# Designing a minibinder against KWG Leptospira

The target is KWG Leptospira from Moraxella, possibly just one domain of it.

Target sequence: MKKLLKPPVIAPALSSVSALACEKPQVTGYTSVDCLKDGLAKVKQNGKFGFIDNKGKVVIPVQYDNAWVFENGKALVQLNGEEFYIDETGKRLN

Starting binder: MAELAARLAVYIPMVRAGGYPGMARVLEEAQRDLQRGPLTKAALKEYKRRVRDELALMDPTDESQPYREAGDRIYPTLHDLIQAQ

Predicted complex (target, then binder):
């Protein structure tokens, strides 16, 4: 079937084919692997979130109760009821 | 509030297309409220909680990127607005 309800456009942005525009590291052993954002993909394992690079290398080990995406060099995460930003190396920013 | 309004306008159609009416409803309510004026801190906290709850209901293995991107972008935007109060 058939996400062809809208004609695929030959648009360089690929926004009309959003599922195909998502690039993920090819890895196993995670319960979820998100699309790459700023070269990092959010992953979930054992109920915790972390981040891996485009080759599957662990950059930020799974440790957070929740995590959002990297944007402008930082990502919001949650640990033990506290929400704070980290940089792309996992260093807390605030 | 301008960034929140801009992101709502971008992501509401995407969330509808992804088939997640609960998230679409939360974002549409926030958009309507924002059209009447800046959101209060209490409203921001309530929308932040509702967005988080809807994200928790979404299938993380779904290849439809727009539904996850909407929540992943809107939640930190709400967080930042709360911190600025």
């Amino acid at each position: 079937m058939k996400k062809l309800l809208k004609p695929p456009v030959i648009a360089p942005a690929l926004s009309s084919v959003s599922a195909l525009a998502c690039e993920k590291p090819q890895v196993t052993g995670y319960t979820s692997v998100d699309c790459l954002k700023d070269g990092l993909a959010k992953v979930k394992q054992n109920g915790k979130f972390g981040f891996i690079d485009n080759k599957g290398k662990v950059v930020i080990p799974v440790q957070y109760d929740n995590a959002w995406v990297f944007e402008n060099g930082k990502a919001l995460v949650q640990l033990n009821g506290e929400e704070f930003y980290i940089d792309e190396t996992g260093k807390r920013l605030n | 509030m301008a960034e929140l309004a801009a992101r709502l306008a971008v992501y509401i159609p995407m969330v509808r297309a992804g088939g997640y009416p609960g998230m679409a409803r939360v974002l549409e309510e926030a958009q309507r409220d924002l059209q009447r004026g800046p959101l209060t801190k209490a409203a921001l906290k309530e929308y932040k909680r509702r967005v988080r709850d809807e994200l928790a209901l979404m299938d993380p293995t779904d290849e439809s990127q727009p539904y996850r991107e909407a929540g992943d972008r809107i939640y930190p935007t709400l967080h930042d607005l709360i911190q600025a109060q």

All structures and changes in binding described here come from computation, with none measured in the lab.

## Around the target's Trp68

Q: What happens when the binder's tyrosine 75, in helix 4, changes to leucine?

A: Predicted affinity is lower than for the starting design. Tyr75 rests against the target's Trp68, Leu76 and Glu83, and hydrogen bonds to that glutamate. Leucine, shorter and without a hydroxyl, reaches only Trp68. The binder also shifts, losing its Arg52 hydrogen bond to target Gln78 and its Pro76 contact with Trp68. The start remains the current lead.

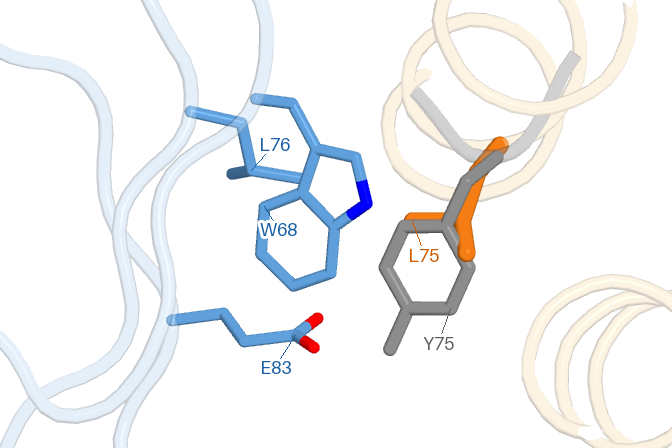
Tyrosine 75 to leucine, with the old side chain in gray, the new in orange, and target Trp68, Leu76 and Glu83 in blue. These views use one predicted model apiece and draw its polar contacts as dashes; the discussion ignores those that don't recur across predictions.

Q: How does leucine 55 to isoleucine, in helix 3, compare?

A: Computed binding is about the same. Either side chain only grazes the target's Trp68, so moving the branch point probably matters little. Leucine stays.

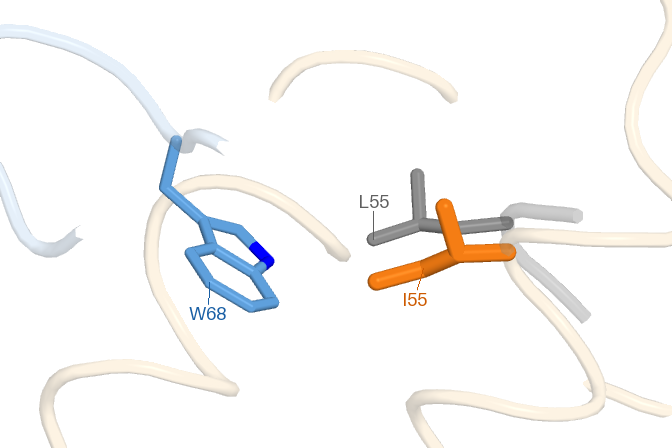
Leucine 55 to isoleucine near target Trp68.

## The polar side chains of helix 4

Q: What does arginine 73 to asparagine do?

A: It is expected to hurt. The binder's Arg73 lies against target Val69 and Glu71, forming a salt bridge with the latter. Short, neutral asparagine hardly reaches Glu71. It does remove a positive charge near target Lys37, but that relief apparently cannot repay the lost contacts.

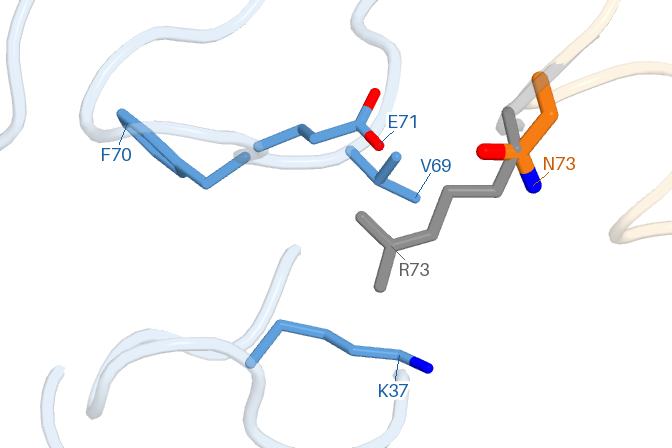
Arginine 73 to asparagine, with target Lys37, Val69, Phe70 and Glu71.

Q: And histidine 79 to glutamate?

A: Predicted affinity is much lower. The binder's His79 touches target Leu76 and hydrogen bonds to Glu83. Glutamate still meets Leu76 and adds Tyr85, but it sets a negative charge beside Glu83, and repulsion is the likely problem. As the binder moves, its Asp80 pairs with target Lys74 and its Pro76 backbone bonds to Tyr85, while its Arg68 loses a salt bridge to target Asp34.

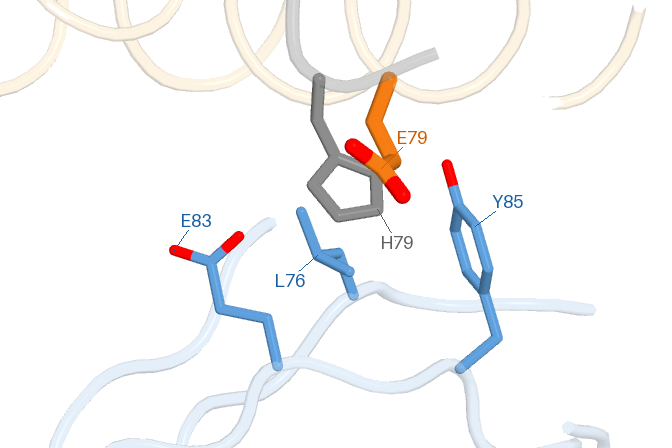
Histidine 79 to glutamate, with target Leu76, Glu83 and Tyr85.

Q: Does glutamate 63 to aspartate make a difference?

A: Computed binding holds roughly level. The binder's Glu63 has no lasting partner, whereas aspartate forms a salt bridge with target Lys24. In the shifted complex, binder Asp72 meets target Trp68 and binder Arg52 lets go of Gln78. These gains and losses may cancel, and the substitution is not kept.

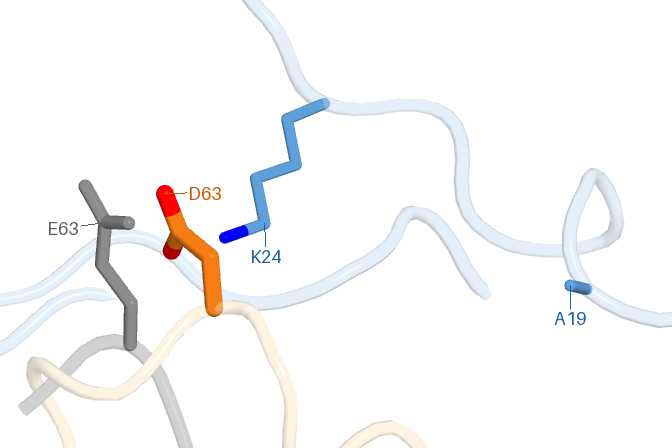
Glutamate 63 to aspartate, with target Ala19 and Lys24.

Q: How does glutamate 69 to valine fare?

A: Computed binding goes down. The binder's Glu69 makes a salt bridge with target Lys37. Valine has neither the charge nor the reach to replace it and finds no stable contact, which suggests the pairing is worth having.

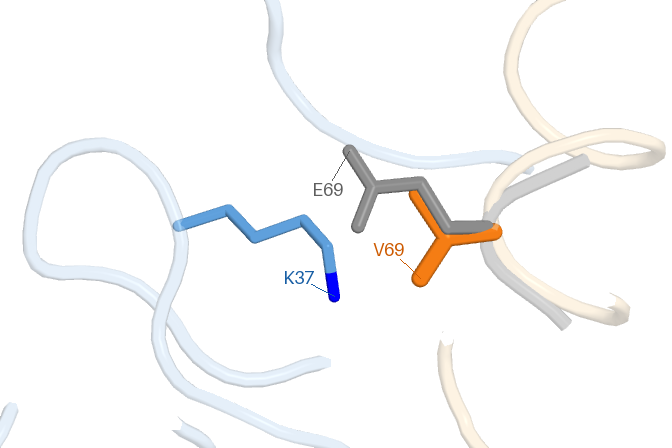
Glutamate 69 to valine near target Lys37.

## The N-terminal turn of helix 4

Q: What comes of changing proline 66 to aspartate?

A: Predicted affinity is essentially unchanged. Neither residue holds on to the target, and both types are commonly tolerated near the start of a helix. The binder repositions and its Arg52 leaves target Gln78, at no evident cost.

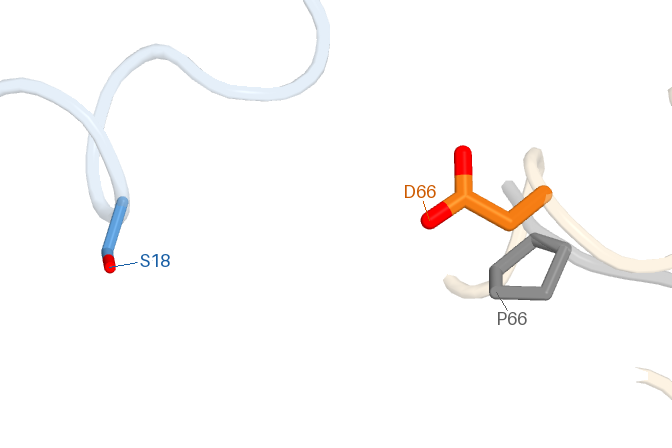
Proline 66 to aspartate near target Ser18.

Q: What about serine 64 to valine?

A: This variant is expected to bind about as well as the current lead. Valine offers more nonpolar surface but, like serine, has no consistent target contact. Again the binder moves and its Arg52 bond to target Gln78 goes, so that bond seems dispensable. The starting design still leads.

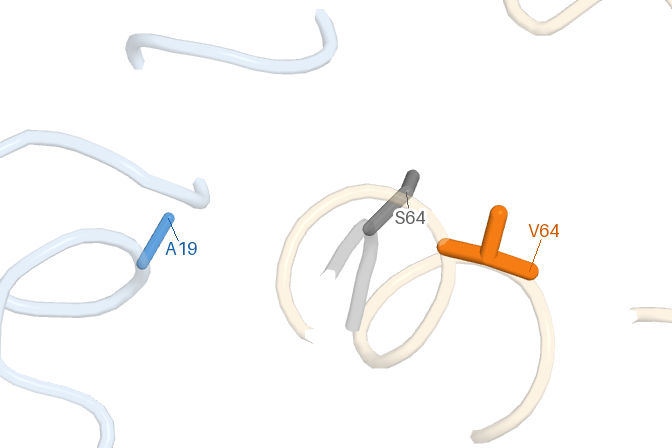
Serine 64 to valine near target Ala19.

## Facing the target's Leu76, Glu83 and Tyr85

Q: What is the effect of tyrosine 75 to methionine?

A: Predicted affinity is lower. Methionine is longer and more flexible than leucine, yet it too touches only target Trp68, giving up Leu76 and Glu83. The binder's Asp72 gains contact with Trp68 while its Pro76 loses it, and its Arg52 parts from target Gln78. Both substitutions suggest that nonpolar bulk cannot replace a broad ring with a hydrogen-bonding tip.

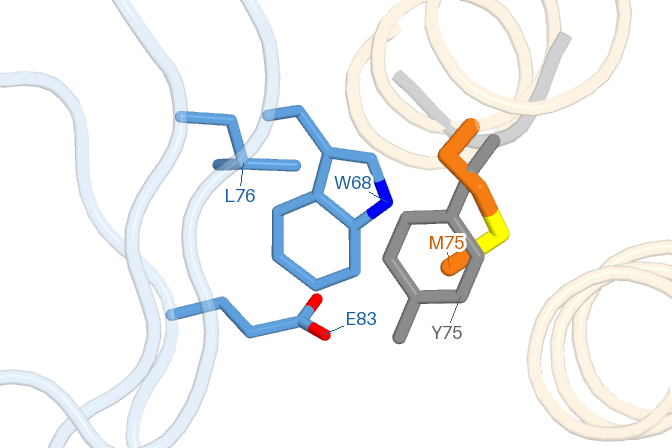
Tyrosine 75 to methionine, with target Trp68, Leu76 and Glu83.

Q: How does the design respond to histidine 79 to phenylalanine?

A: Computed binding barely moves. Phenylalanine cannot make histidine's hydrogen bond to target Glu83, but with the binder repositioned it lies against Leu76, Glu83 and Tyr85. Wider packing plausibly makes up the difference. Set beside the glutamate variant, this suggests that losing the bond is tolerable while adding a negative charge is costly. Histidine stays.

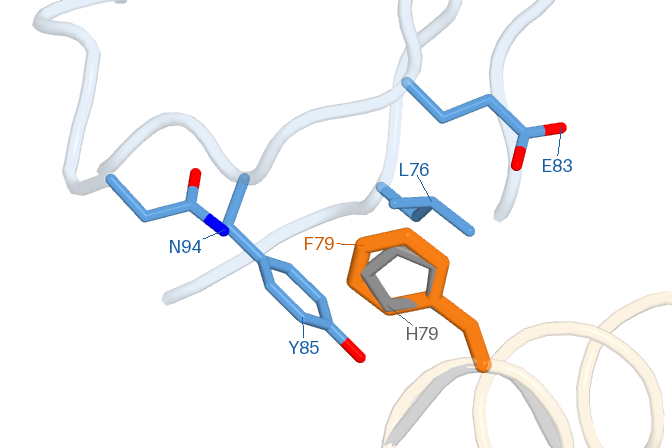
Histidine 79 to phenylalanine, with the old binder laid onto the new pose beside target Leu76, Glu83 and Tyr85.

Q: What follows from aspartate 80 to tryptophan?

A: It is expected to hurt badly. The binder's Asp80 both nestles against target Tyr85 and hydrogen bonds to it. Tryptophan, for all its size, only brushes that ring. The binder's Pro76 backbone picks up a bond to Tyr85, but its Glu69 loses the salt bridge to target Lys37. A compact hydrogen-bond acceptor appears to suit this spot better.

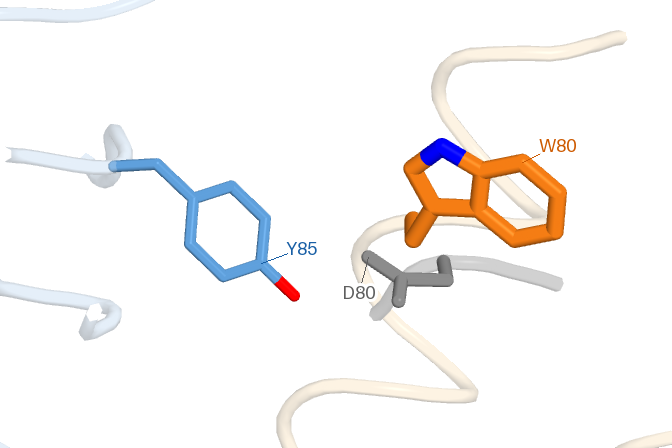
Aspartate 80 to tryptophan beside target Tyr85.

## Helices 1 and 2

Q: What does valine 10 to alanine, in helix 1, bring?

A: Predicted affinity is higher, and this variant becomes the current lead. Neither residue is in steady touch with the target, so the effect looks indirect. The binder settles into a new position, with its Asp62 forming a salt bridge to target Lys24, its Gln65 meeting Asp34 and its Asp72 meeting Trp68. Its Arg52 bond to target Gln78 drops out. Alanine is smaller and favors helices more than valine does, which may adjust how the binder's helices sit together.

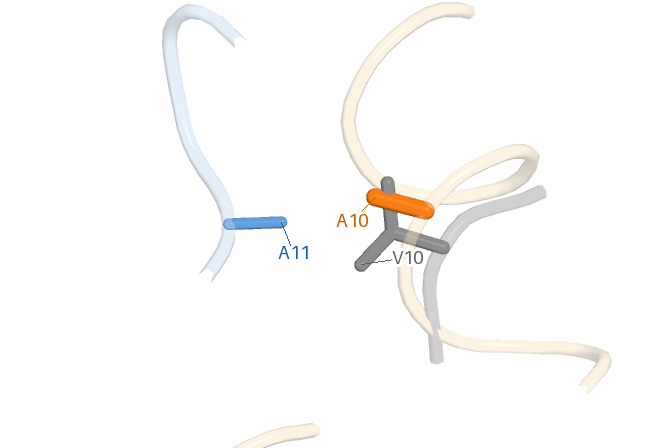
Valine 10 to alanine near target Ala11.

Q: With Ala10 in place, what does proline 21 to valine do in helix 2?

A: Computed binding goes down. This position has no regular target contact before or after, yet the binder shifts, separating its Asp62 from target Lys24 and its Gln65 from Asp34. Proline's rigidity may help hold the fold in shape, though local contacts offer no explanation.

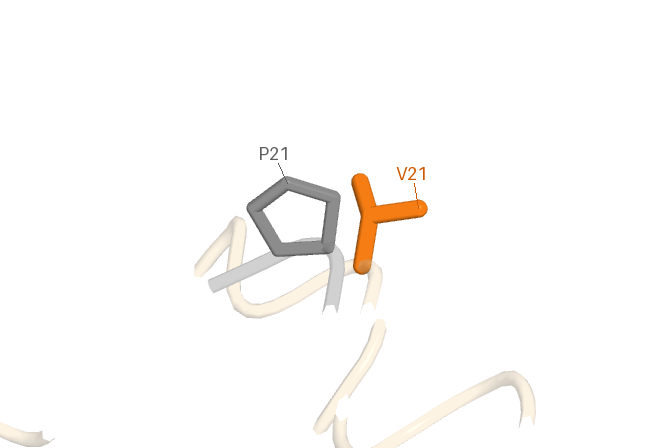
Proline 21 to valine, with no target residue close enough to draw.

## The middle of helix 4

Q: How does arginine 68 to tyrosine turn out?

A: Predicted affinity is far lower. The binder's Arg68 forms a salt bridge with target Asp34, while tyrosine finds no lasting partner. The binder moves, bringing its Glu63 unfavorably close to Asp34. Its Asp62 also leaves target Lys24, and its Gln65 leaves Asp34 and Cys35. The arginine seems to anchor this whole stretch against the target's loops.

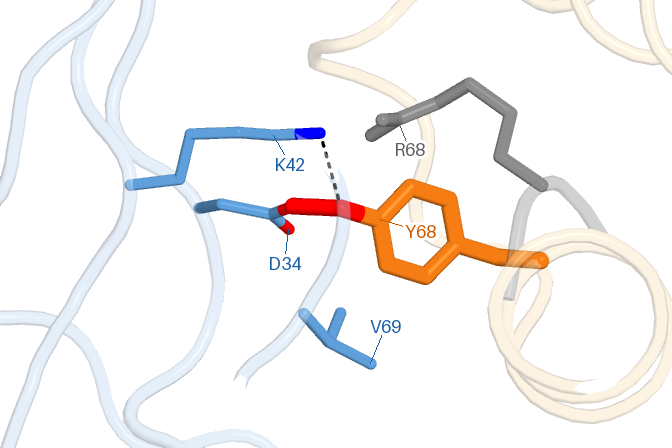
Arginine 68 to tyrosine, with target Asp34, Lys42 and Val69.

Q: What happens with proline 76 to threonine?

A: Computed binding goes up sharply, making this variant, which retains Ala10, the current lead. The binder's Pro76 touches target Trp68 and Leu76, whereas threonine keeps only Leu76. Farther off, binder Asp62 now rests on target Cys22 and Cys35. Binder Asp72 moves away from the like-charged target Asp34 but loses a salt bridge to Lys42, which now lies near binder Arg68. The binder's Arg73 also slips off target Val69.

These mixed changes do not readily explain so large a gain. Proline lacks the backbone NH that a helix needs for hydrogen bonding, so replacing it mid-helix may relieve a distortion.

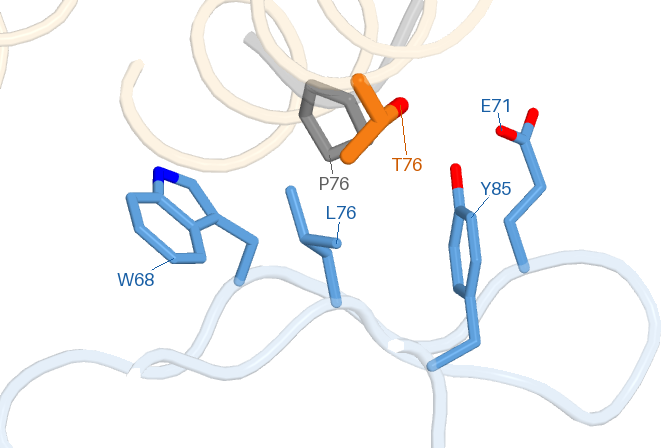
Proline 76 to threonine, with target Trp68, Glu71, Leu76 and Tyr85.

Q: With Ala10 and Thr76 in place, what does tyrosine 75 to arginine do?

A: It is expected to hurt. Arginine keeps contact with target Trp68 and trades the hydrogen bond to Glu83 for a salt bridge, but no longer covers Leu76. The binder's Pro60 also lifts off target Ser32. Leucine, methionine and arginine all miss target Leu76, suggesting that the reach of the tyrosine ring matters even when Glu83 has a partner.

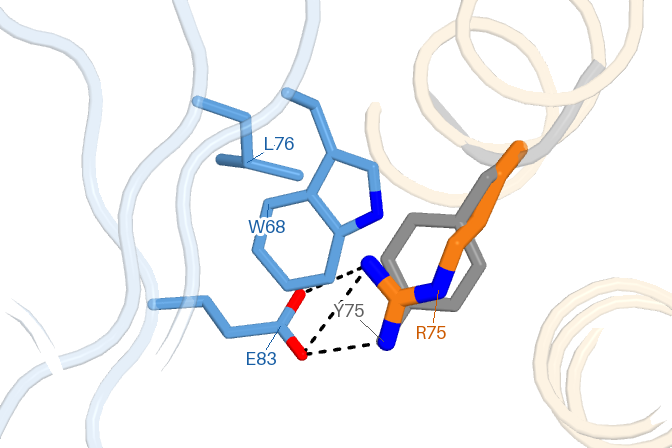
Tyrosine 75 to arginine, with target Trp68, Leu76 and Glu83.

## What this target wants

The best design overall carries valine 10 to alanine and proline 76 to threonine. Its predicted affinity is far higher than the start's, and its interface is modelled with confidence.

Final binder: MAELAARLAAYIPMVRAGGYPGMARVLEEAQRDLQRGPLTKAALKEYKRRVRDELALMDPTDESQPYREAGDRIYTTLHDLIQAQ

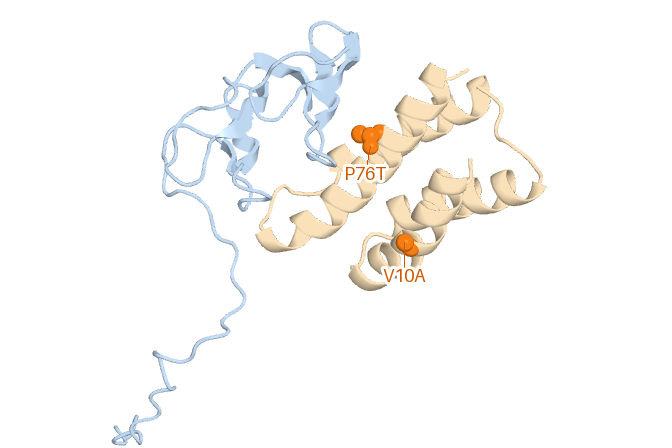
The final complex, with the target in pale blue, the binder in pale orange and the substituted side chains as orange spheres.

The predictions favor an interface carried by the binder's helix 4. Along the target's loops, it needs long, charged side chains: binder Arg68 for target Asp34, binder Glu69 for target Lys37 and binder Arg73 for target Glu71. The binder's Asp62, Gln65 and Asp72 add contacts here, though they are not tested by substitution.

Toward the target's strands, the predictions favor tyrosine at binder position 75, spanning target Trp68, Leu76 and Glu83. Position 79 accepts a ring, either histidine or phenylalanine, and position 80 does better with a small acceptor for target Tyr85. Threonine is preferred to proline at binder position 76, while alanine at 10 and proline at 21 seem to help indirectly.

The changes to avoid are neutral replacements at binder positions 68, 69 and 73, a negative charge at 79, tryptophan at 80, and any side chain at 75 that leaves the target's Leu76 uncovered.